Interviewer: What surface does this minibinder cover on its target, a PrcB family protease complex subunit from Flavobacteriales?

The target is: MKYLTIILSIILFSCANTKNTTSNIIEIPFKSIEKSTNGGFENPTTKVITSQAGFEDIWQKIWSRTSDTPQIPKIDFAKNQLLLVAIGAKNNGGYGLEIEKITETKNEIIVNYFETKAGEKCLTTQAIVFPFELIEIKKSIKKINFNSSEKTIDCN

The starting binder is: SEEQFRQLLQQYLFEKSMFERYYKKIVKQFKKNGGDENDKRLLRRFLQDFQQFQQQIQQEYQQLLQQQ

Here is the predicted structure of the unmutated complex.
């Protein structure tokens, strides 16, 4: 009889926590528009770009450290939007950026990306790098959240 | 010294592997989209970045030779 009281308490507590959970998490496709270790973003930057004018500003920065700027592509912003991820200036060539996946839930879109770096035993160029990626996804009214993680790549 | 050249080779191979991972993603997207102007621009930027990396490694190699 002592054990029946404990079991009943556990059951009542569990029922209060499960109401109205809908878990529809899907991975959505994206297309890379531009990626380099030599962008113009000195500070960490994430941005949602929803107009050609906003894209023009970003395009100038993307190519600001090169001698030529290609003609900006025309994006159909009625159907698409662009996402920028830049990790800022880094002091060696062992730093990188990798967009892992983009997931859509009921309420939001989550851009999951790694800031990659060389581990302590790695040898790297002593170049200053400015890693970034610009991607295209289908337009959505959902909030875009950027979620960074650090990934250390071990040498030896 | 031999250790300095070994260190330069290790540095080259490590950073080259980062470029190779990205190259695989470019090729995958190129195949998916049929090599449109966006994909061609991506490839050109990648080649410029990789060439700059190779030039830096070559400069470091020449500096090591001059120290011999």
């Amino acid at each position: 009889m002592k054990y029946l009281t404990i079991i009943l308490s556990i059951i009542l507590f569990s029922c209060a926590n499960t109401k109205n959970t809908t878990s529809n998490i899907i991975e959505i496709p994206f297309k890379s528009i531009e990626k380099s270790t030599n962008g113009g973003f000195e500070n960490p930057t994430t941005k949602v770009i929803t107009s050609q004018a906003g894209f023009e500003d970003i395009w100038q920065k993307i190519w600001s450290r090169t001698s030529d700027t290609p003609q900006i592509p025309k994006i159909d912003f009625a159907k698409n939007q662009l996402l920028l991820v830049a990790i800022g200036a880094k002091n060696n060539g062992g730093y990188g950026l990798e967009i892992e996946k983009i997931t859509e839930t009921k309420n939001e879109i989550i851009v999951n990306y790694f800031e990659t770096k060389a581990g302590e035993k790695c040898l790297t160029t002593q170049a200053i790098v400015f890693p970034f990626e610009l991607i295209e996804i289908k337009k959505s009214i959902k909030k875009i959240n950027f979620n960074s993680s650090e990934k250390t790549i071990d040498c030896n | 010294s031999e250790e300095q050249f070994r260190q330069l080779l290790q540095q080259y191979l490590f950073e080259k592997s980062m470029f190779e991972r990205y190259y695989k993603k470019i090729v995958k997207q190129f195949k998916k989209n049929g090599g449109d102007e966006n994909d061609k621009r991506l490839l050109r930027r990648f080649l410029q970045d990789f060439q700059q990396f190779q030039q830096q490694i070559q400069q470091e190699y020449q500096q090591l030779l001059q120290q011999q």

Designer: Its two helices span a patch of strands and loops, reaching a tryptophan-bearing helix. All structures and outcomes here come from computer models, not measurements.

Interviewer: Each round is compared with the parent, the best design so far. What does arginine in place of the binder's Glu15 do?

Designer: Glu15 rests against target Gly93, Thr124 and Thr125, hydrogen bonding to Thr125's backbone and side chain. Computed binding goes down sharply. Arginine bonds only to Gly93's backbone, probably because it cannot accept hydrogen bonds as a carboxylate does.

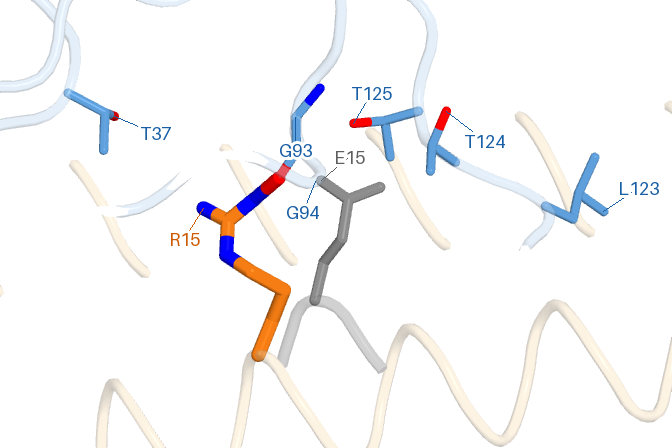
Arginine (orange) in place of Glu15 (gray), with target Gly93, Thr124 and Thr125 in blue. The close-ups each come from a single predicted structure, whose polar contacts are dashed; the discussion ignores those that don't recur across predictions.

Interviewer: And lysine in place of Arg41?

Designer: Arg41, on the second helix, forms a salt bridge with target Glu34, bonds to Ile33's backbone and lies against Trp59, Trp63, Pro70 and Pro73. Lysine ranks far lower, with no reliable binding arrangement. Charge alone seems insufficient without arginine's flat guanidinium group.

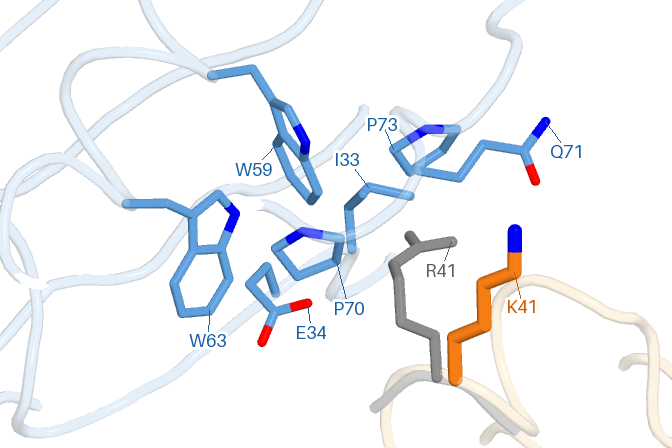
Lysine in place of Arg41, near target Glu34, Trp59 and Trp63.

Interviewer: What about glutamine in place of Arg45?

Designer: Arg45 pairs with target Glu34, touches Trp63 and Phe132, and hydrogen bonds to Ser36 and the backbones of Asn38 and Ile62. The edit is expected to reduce affinity greatly. Glutamine still touches Glu34, Ser36 and Trp63 but loses those polar bonds, presumably being too short and uncharged.

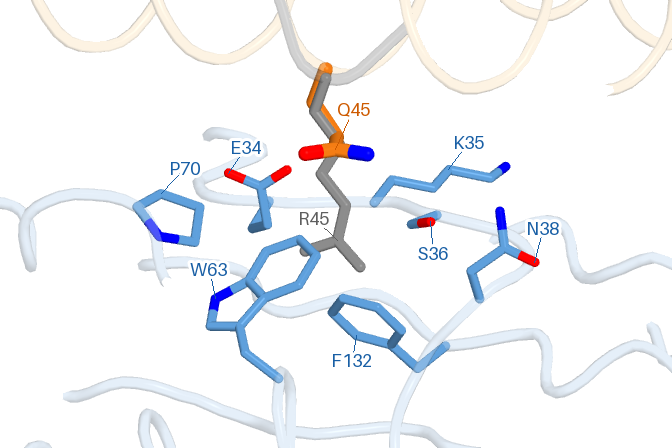
Glutamine in place of Arg45, near target Glu34, Ser36 and Trp63.

Interviewer: Arginine in place of Gln10?

Designer: Gln10, on the first helix, only grazes target Leu123. The ranking is essentially unchanged. Arginine finds no lasting partner, so there seems little to gain or lose.

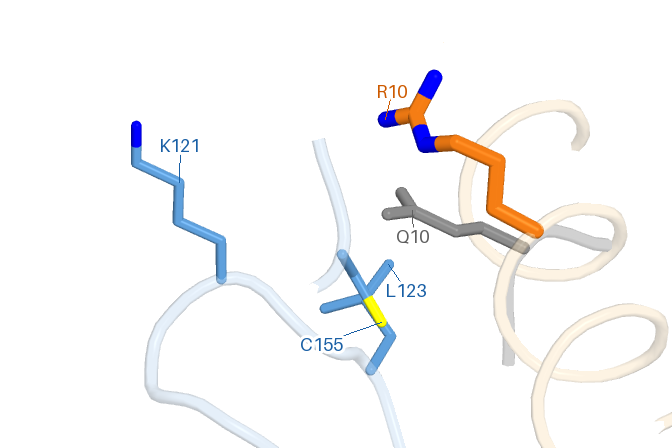
Arginine in place of Gln10, near target Lys121 and Leu123.

Interviewer: How does asparagine in place of Phe14 fare?

Designer: Phe14 nestles among target Ala118, Cys122, Thr124, Ile153 and Cys155. The variant badly underperforms in silico, and its placement is uncertain. A small polar amide probably cannot fill this largely hydrophobic patch.

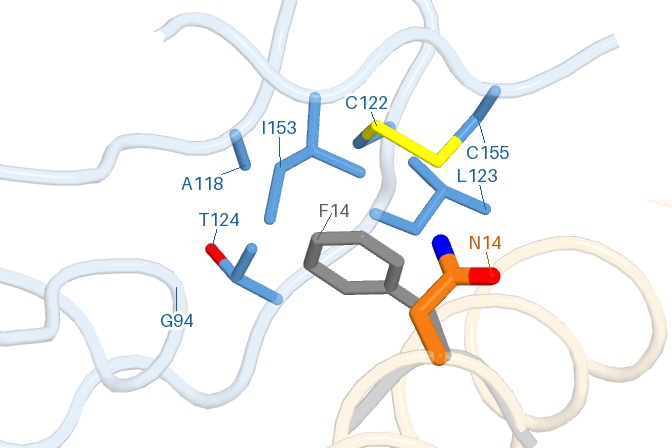
Asparagine in place of Phe14, overlaid on the parent's pose near target Ala118, Cys122 and Ile153.

Interviewer: And glutamine in place of Arg41?

Designer: The parent's arginine links target Glu34 with the tryptophans and prolines. Computed binding drops steeply, and no dependable pose emerges. Like lysine, glutamine apparently cannot supply arginine's combination of charge, reach and flat surface.

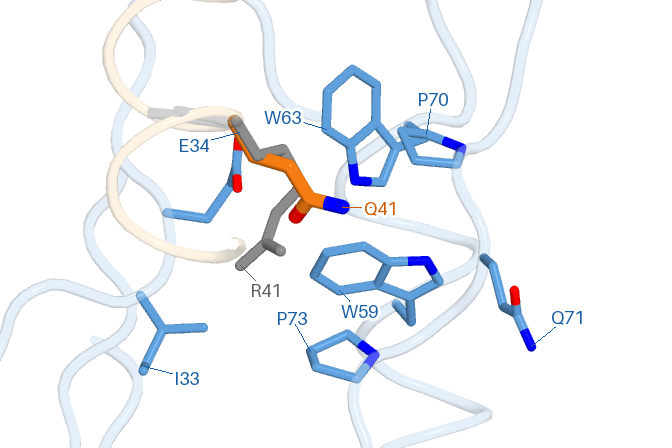
Glutamine in place of Arg41, overlaid on the parent's pose near target Glu34, Trp59 and Trp63.

Interviewer: Tryptophan in place of Gln7?

Designer: Gln7 leans on target Leu123. This ranks about level with the parent. Tryptophan keeps that contact and binder Gln10 joins in, but extra bulk seems to add little at this edge.

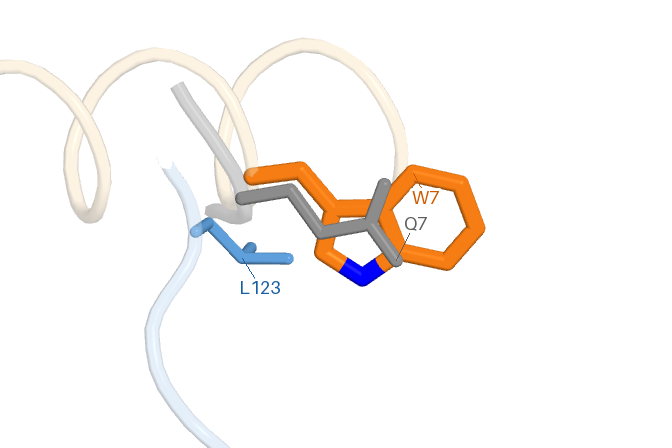
Tryptophan in place of Gln7, beside target Leu123.

Interviewer: What happens with leucine in place of Met18?

Designer: Met18, midway along the first helix, covers target Gly94. Leucine ranks higher, and this design becomes the parent. It covers the same glycine, so the contacts don't explain the gain. Perhaps a less flexible side chain costs less to hold still.

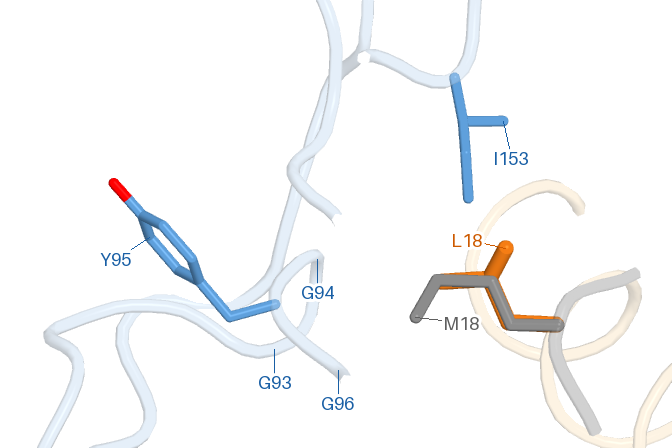
Leucine in place of Met18, near target Gly94 and Ile153.

Interviewer: And leucine in place of Glu15?

Designer: Glu15 holds target Thr125 through hydrogen bonds. A large reduction in affinity is expected. The binder shifts, and leucine meets target Ile153 instead, likely because a hydrocarbon cannot satisfy the loop's polar groups.

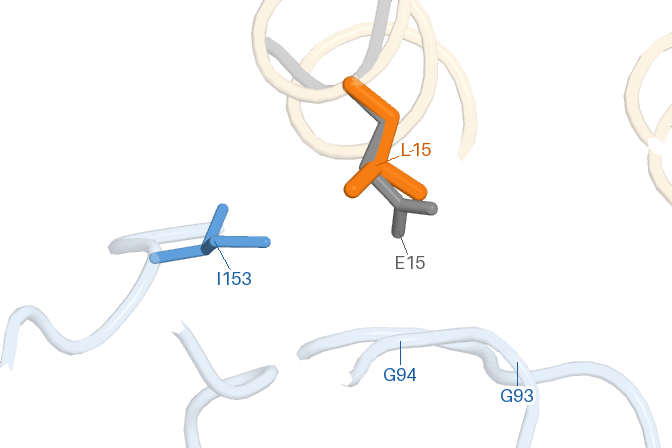
Leucine in place of Glu15, with the parent overlaid on the new pose near target Gly93, Gly94 and Ile153.

Interviewer: Tyrosine in place of the binder's Asn38?

Designer: That asparagine touches target Lys31 and Ile33 and bonds to Ser32's backbone. Tyrosine ranks lower. It reaches target Pro73 and Ile75 but gives up the backbone bond, while binder Arg41 loses its links to target Ile33, Glu34 and Trp63. The ring may crowd that arginine aside.

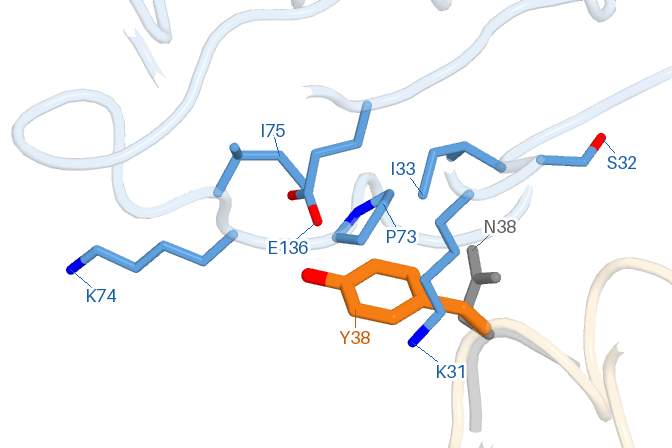
Tyrosine in place of binder Asn38, near target Lys31, Ile33 and Pro73.

Interviewer: What about threonine in place of Lys32?

Designer: Lys32, late in the first helix, just brushes target Pro29. Computed binding stays about the same. Threonine makes no persistent contact, suggesting a peripheral position.

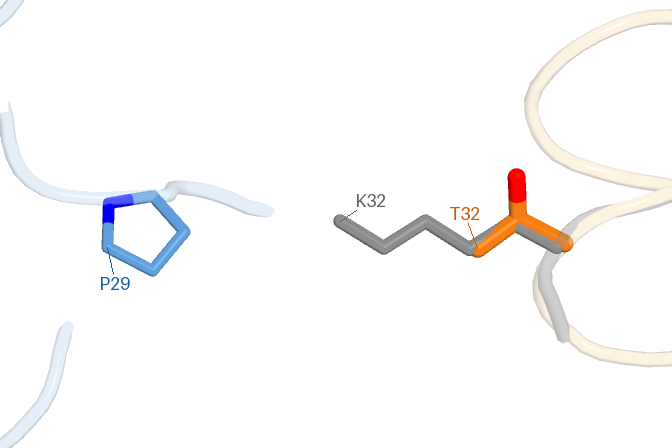
Threonine in place of Lys32, near target Pro29.

Interviewer: Tyrosine in place of Gln11?

Designer: Gln11 lies against target Leu123 and Thr124. The ranking hardly moves. Tyrosine adds hydrogen bonds to target Thr125 and the Gly93 and Gly94 backbones, but binder Phe14 loses touch with target Ala118, Cys122 and Thr124. Gains and losses may cancel.

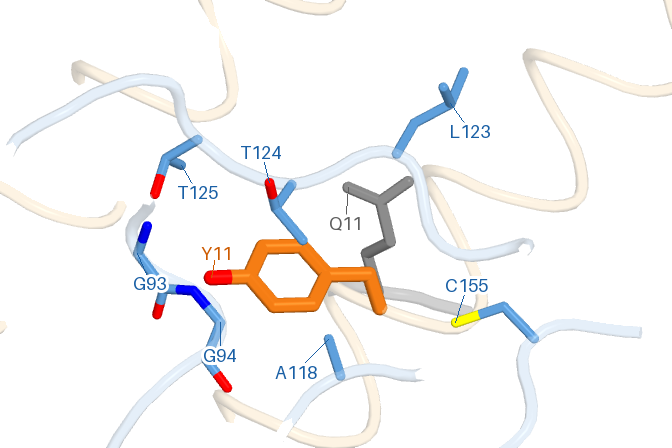
Tyrosine in place of Gln11, with the parent overlaid on the new pose near target Gly93, Gly94 and Thr125.

Interviewer: And methionine in place of Gln7?

Designer: The glutamine's partner is target Leu123. The variant performs much like the parent in silico. Methionine touches the same leucine, as tryptophan does, so this position appears tolerant.

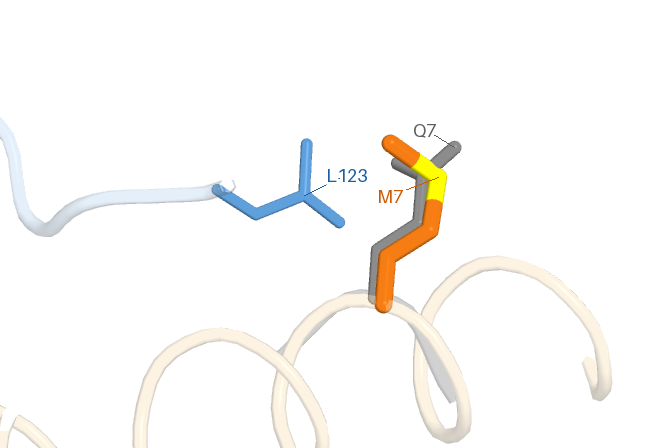
Methionine in place of Gln7, beside target Leu123.

Interviewer: Glutamine in place of Glu60?

Designer: Glu60, far along the second helix, skims target Thr125 and Gln126. Predicted affinity is little changed. Glutamine only brushes Thr125, and binder Gln56 loses contact with that threonine. The charge here seems dispensable.

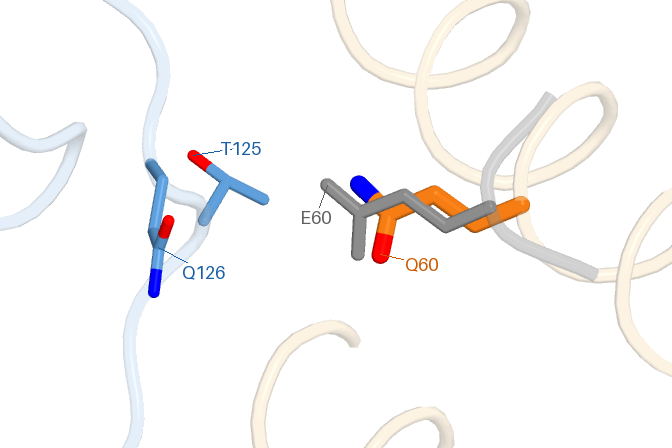
Glutamine in place of Glu60, near target Thr125 and Gln126.

Interviewer: How about histidine in place of Phe14?

Designer: The phenyl ring occupies the patch around target Ala118 and Ile153. Histidine ranks far lower and yields no trustworthy pose. Taken with asparagine, this suggests the site needs nonpolar bulk, which a smaller, polar ring lacks.

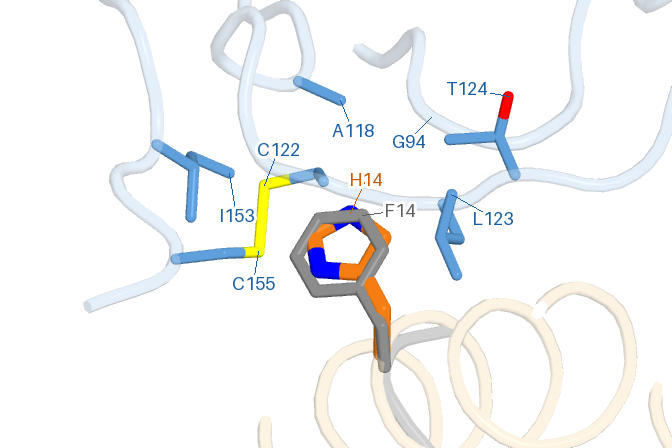
Histidine in place of Phe14, overlaid on the parent's pose near target Ala118, Ile153 and Cys155.

Interviewer: Valine in place of Glu15?

Designer: The glutamate reaches target Gly93, Thr124 and Thr125. Computed binding falls a long way. Valine makes no stable contact, and binder Phe14 loses target Ala118 and Cys122. Arginine, leucine and valine all forfeit the Thr125 bonds, the likely common cause.

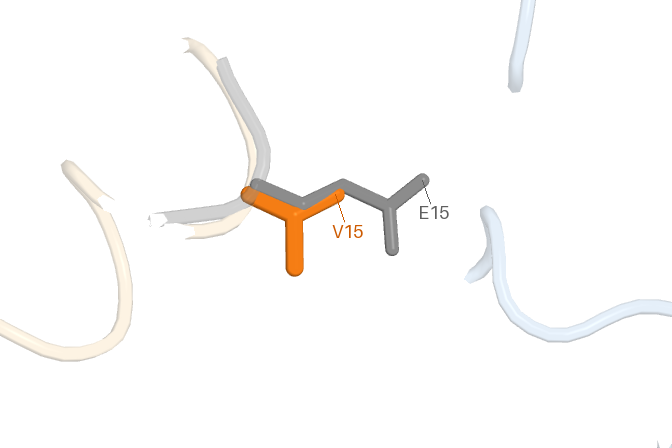
Valine in place of Glu15, with the parent overlaid on the new pose and no target residue close enough to draw.

Interviewer: And arginine in place of Tyr22?

Designer: Tyr22, on the first helix, rests on target Lys35. The edit is expected to enhance affinity and is kept. Arginine retains that contact and hydrogen bonds to Lys35's backbone, which plausibly outweighs the like charges. Meanwhile, binder Arg45 settles against target Glu34, and binder Leu42 leaves target Ser32.

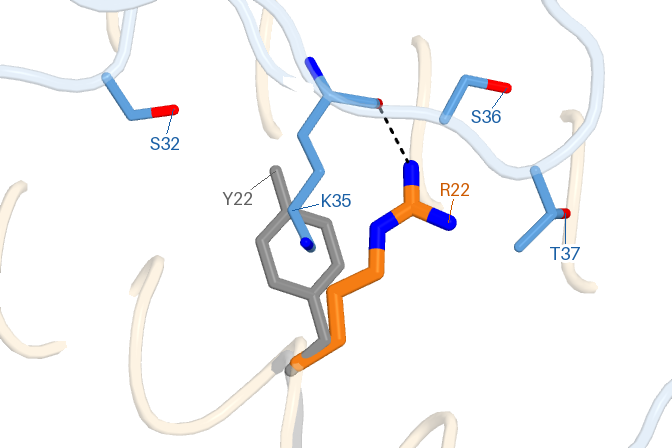
Arginine in place of Tyr22, near target Lys35 and Ser36.

Interviewer: Which design ranks highest overall?

Designer: The one with leucine in place of Met18 and arginine in place of Tyr22. It outperforms the start in silico, with a confidently predicted interface.

Its sequence is: SEEQFRQLLQQYLFEKSLFERRYKKIVKQFKKNGGDENDKRLLRRFLQDFQQFQQQIQQEYQQLLQQQ

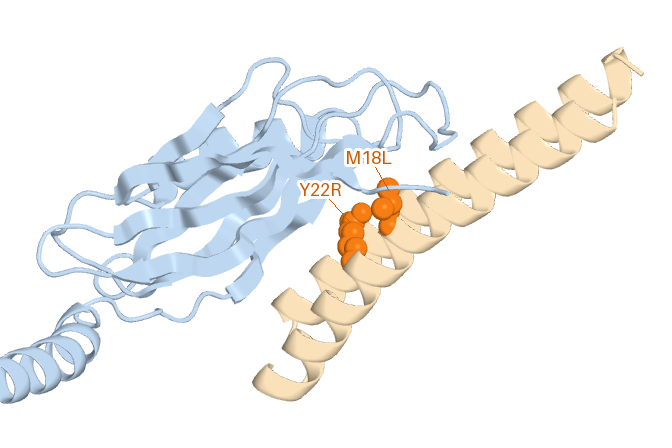
The final complex, with the target pale blue, the binder pale orange, and binder Leu18 and Arg22 as orange spheres.

Interviewer: So what does this target want from a binder?

Designer: On the binder's first helix, the predictions favor a hydrophobic ring at position 14 and a glutamate at 15 that bonds to target Thr125. On the second, they favor arginines at 41 and 45, pairing with target Glu34 while lying against aromatic side chains. Leucine at 18 and a backbone-bonding arginine at 22 refine that core, whereas positions 7, 10, 11, 32 and 60 tolerate the edits tried without clear benefit.

They argue against polar replacements at 14, losing the carboxylate at 15, shortening either anchoring arginine, and a bulky ring at 38. New contacts seem to be worth little when they dislodge a neighboring anchor.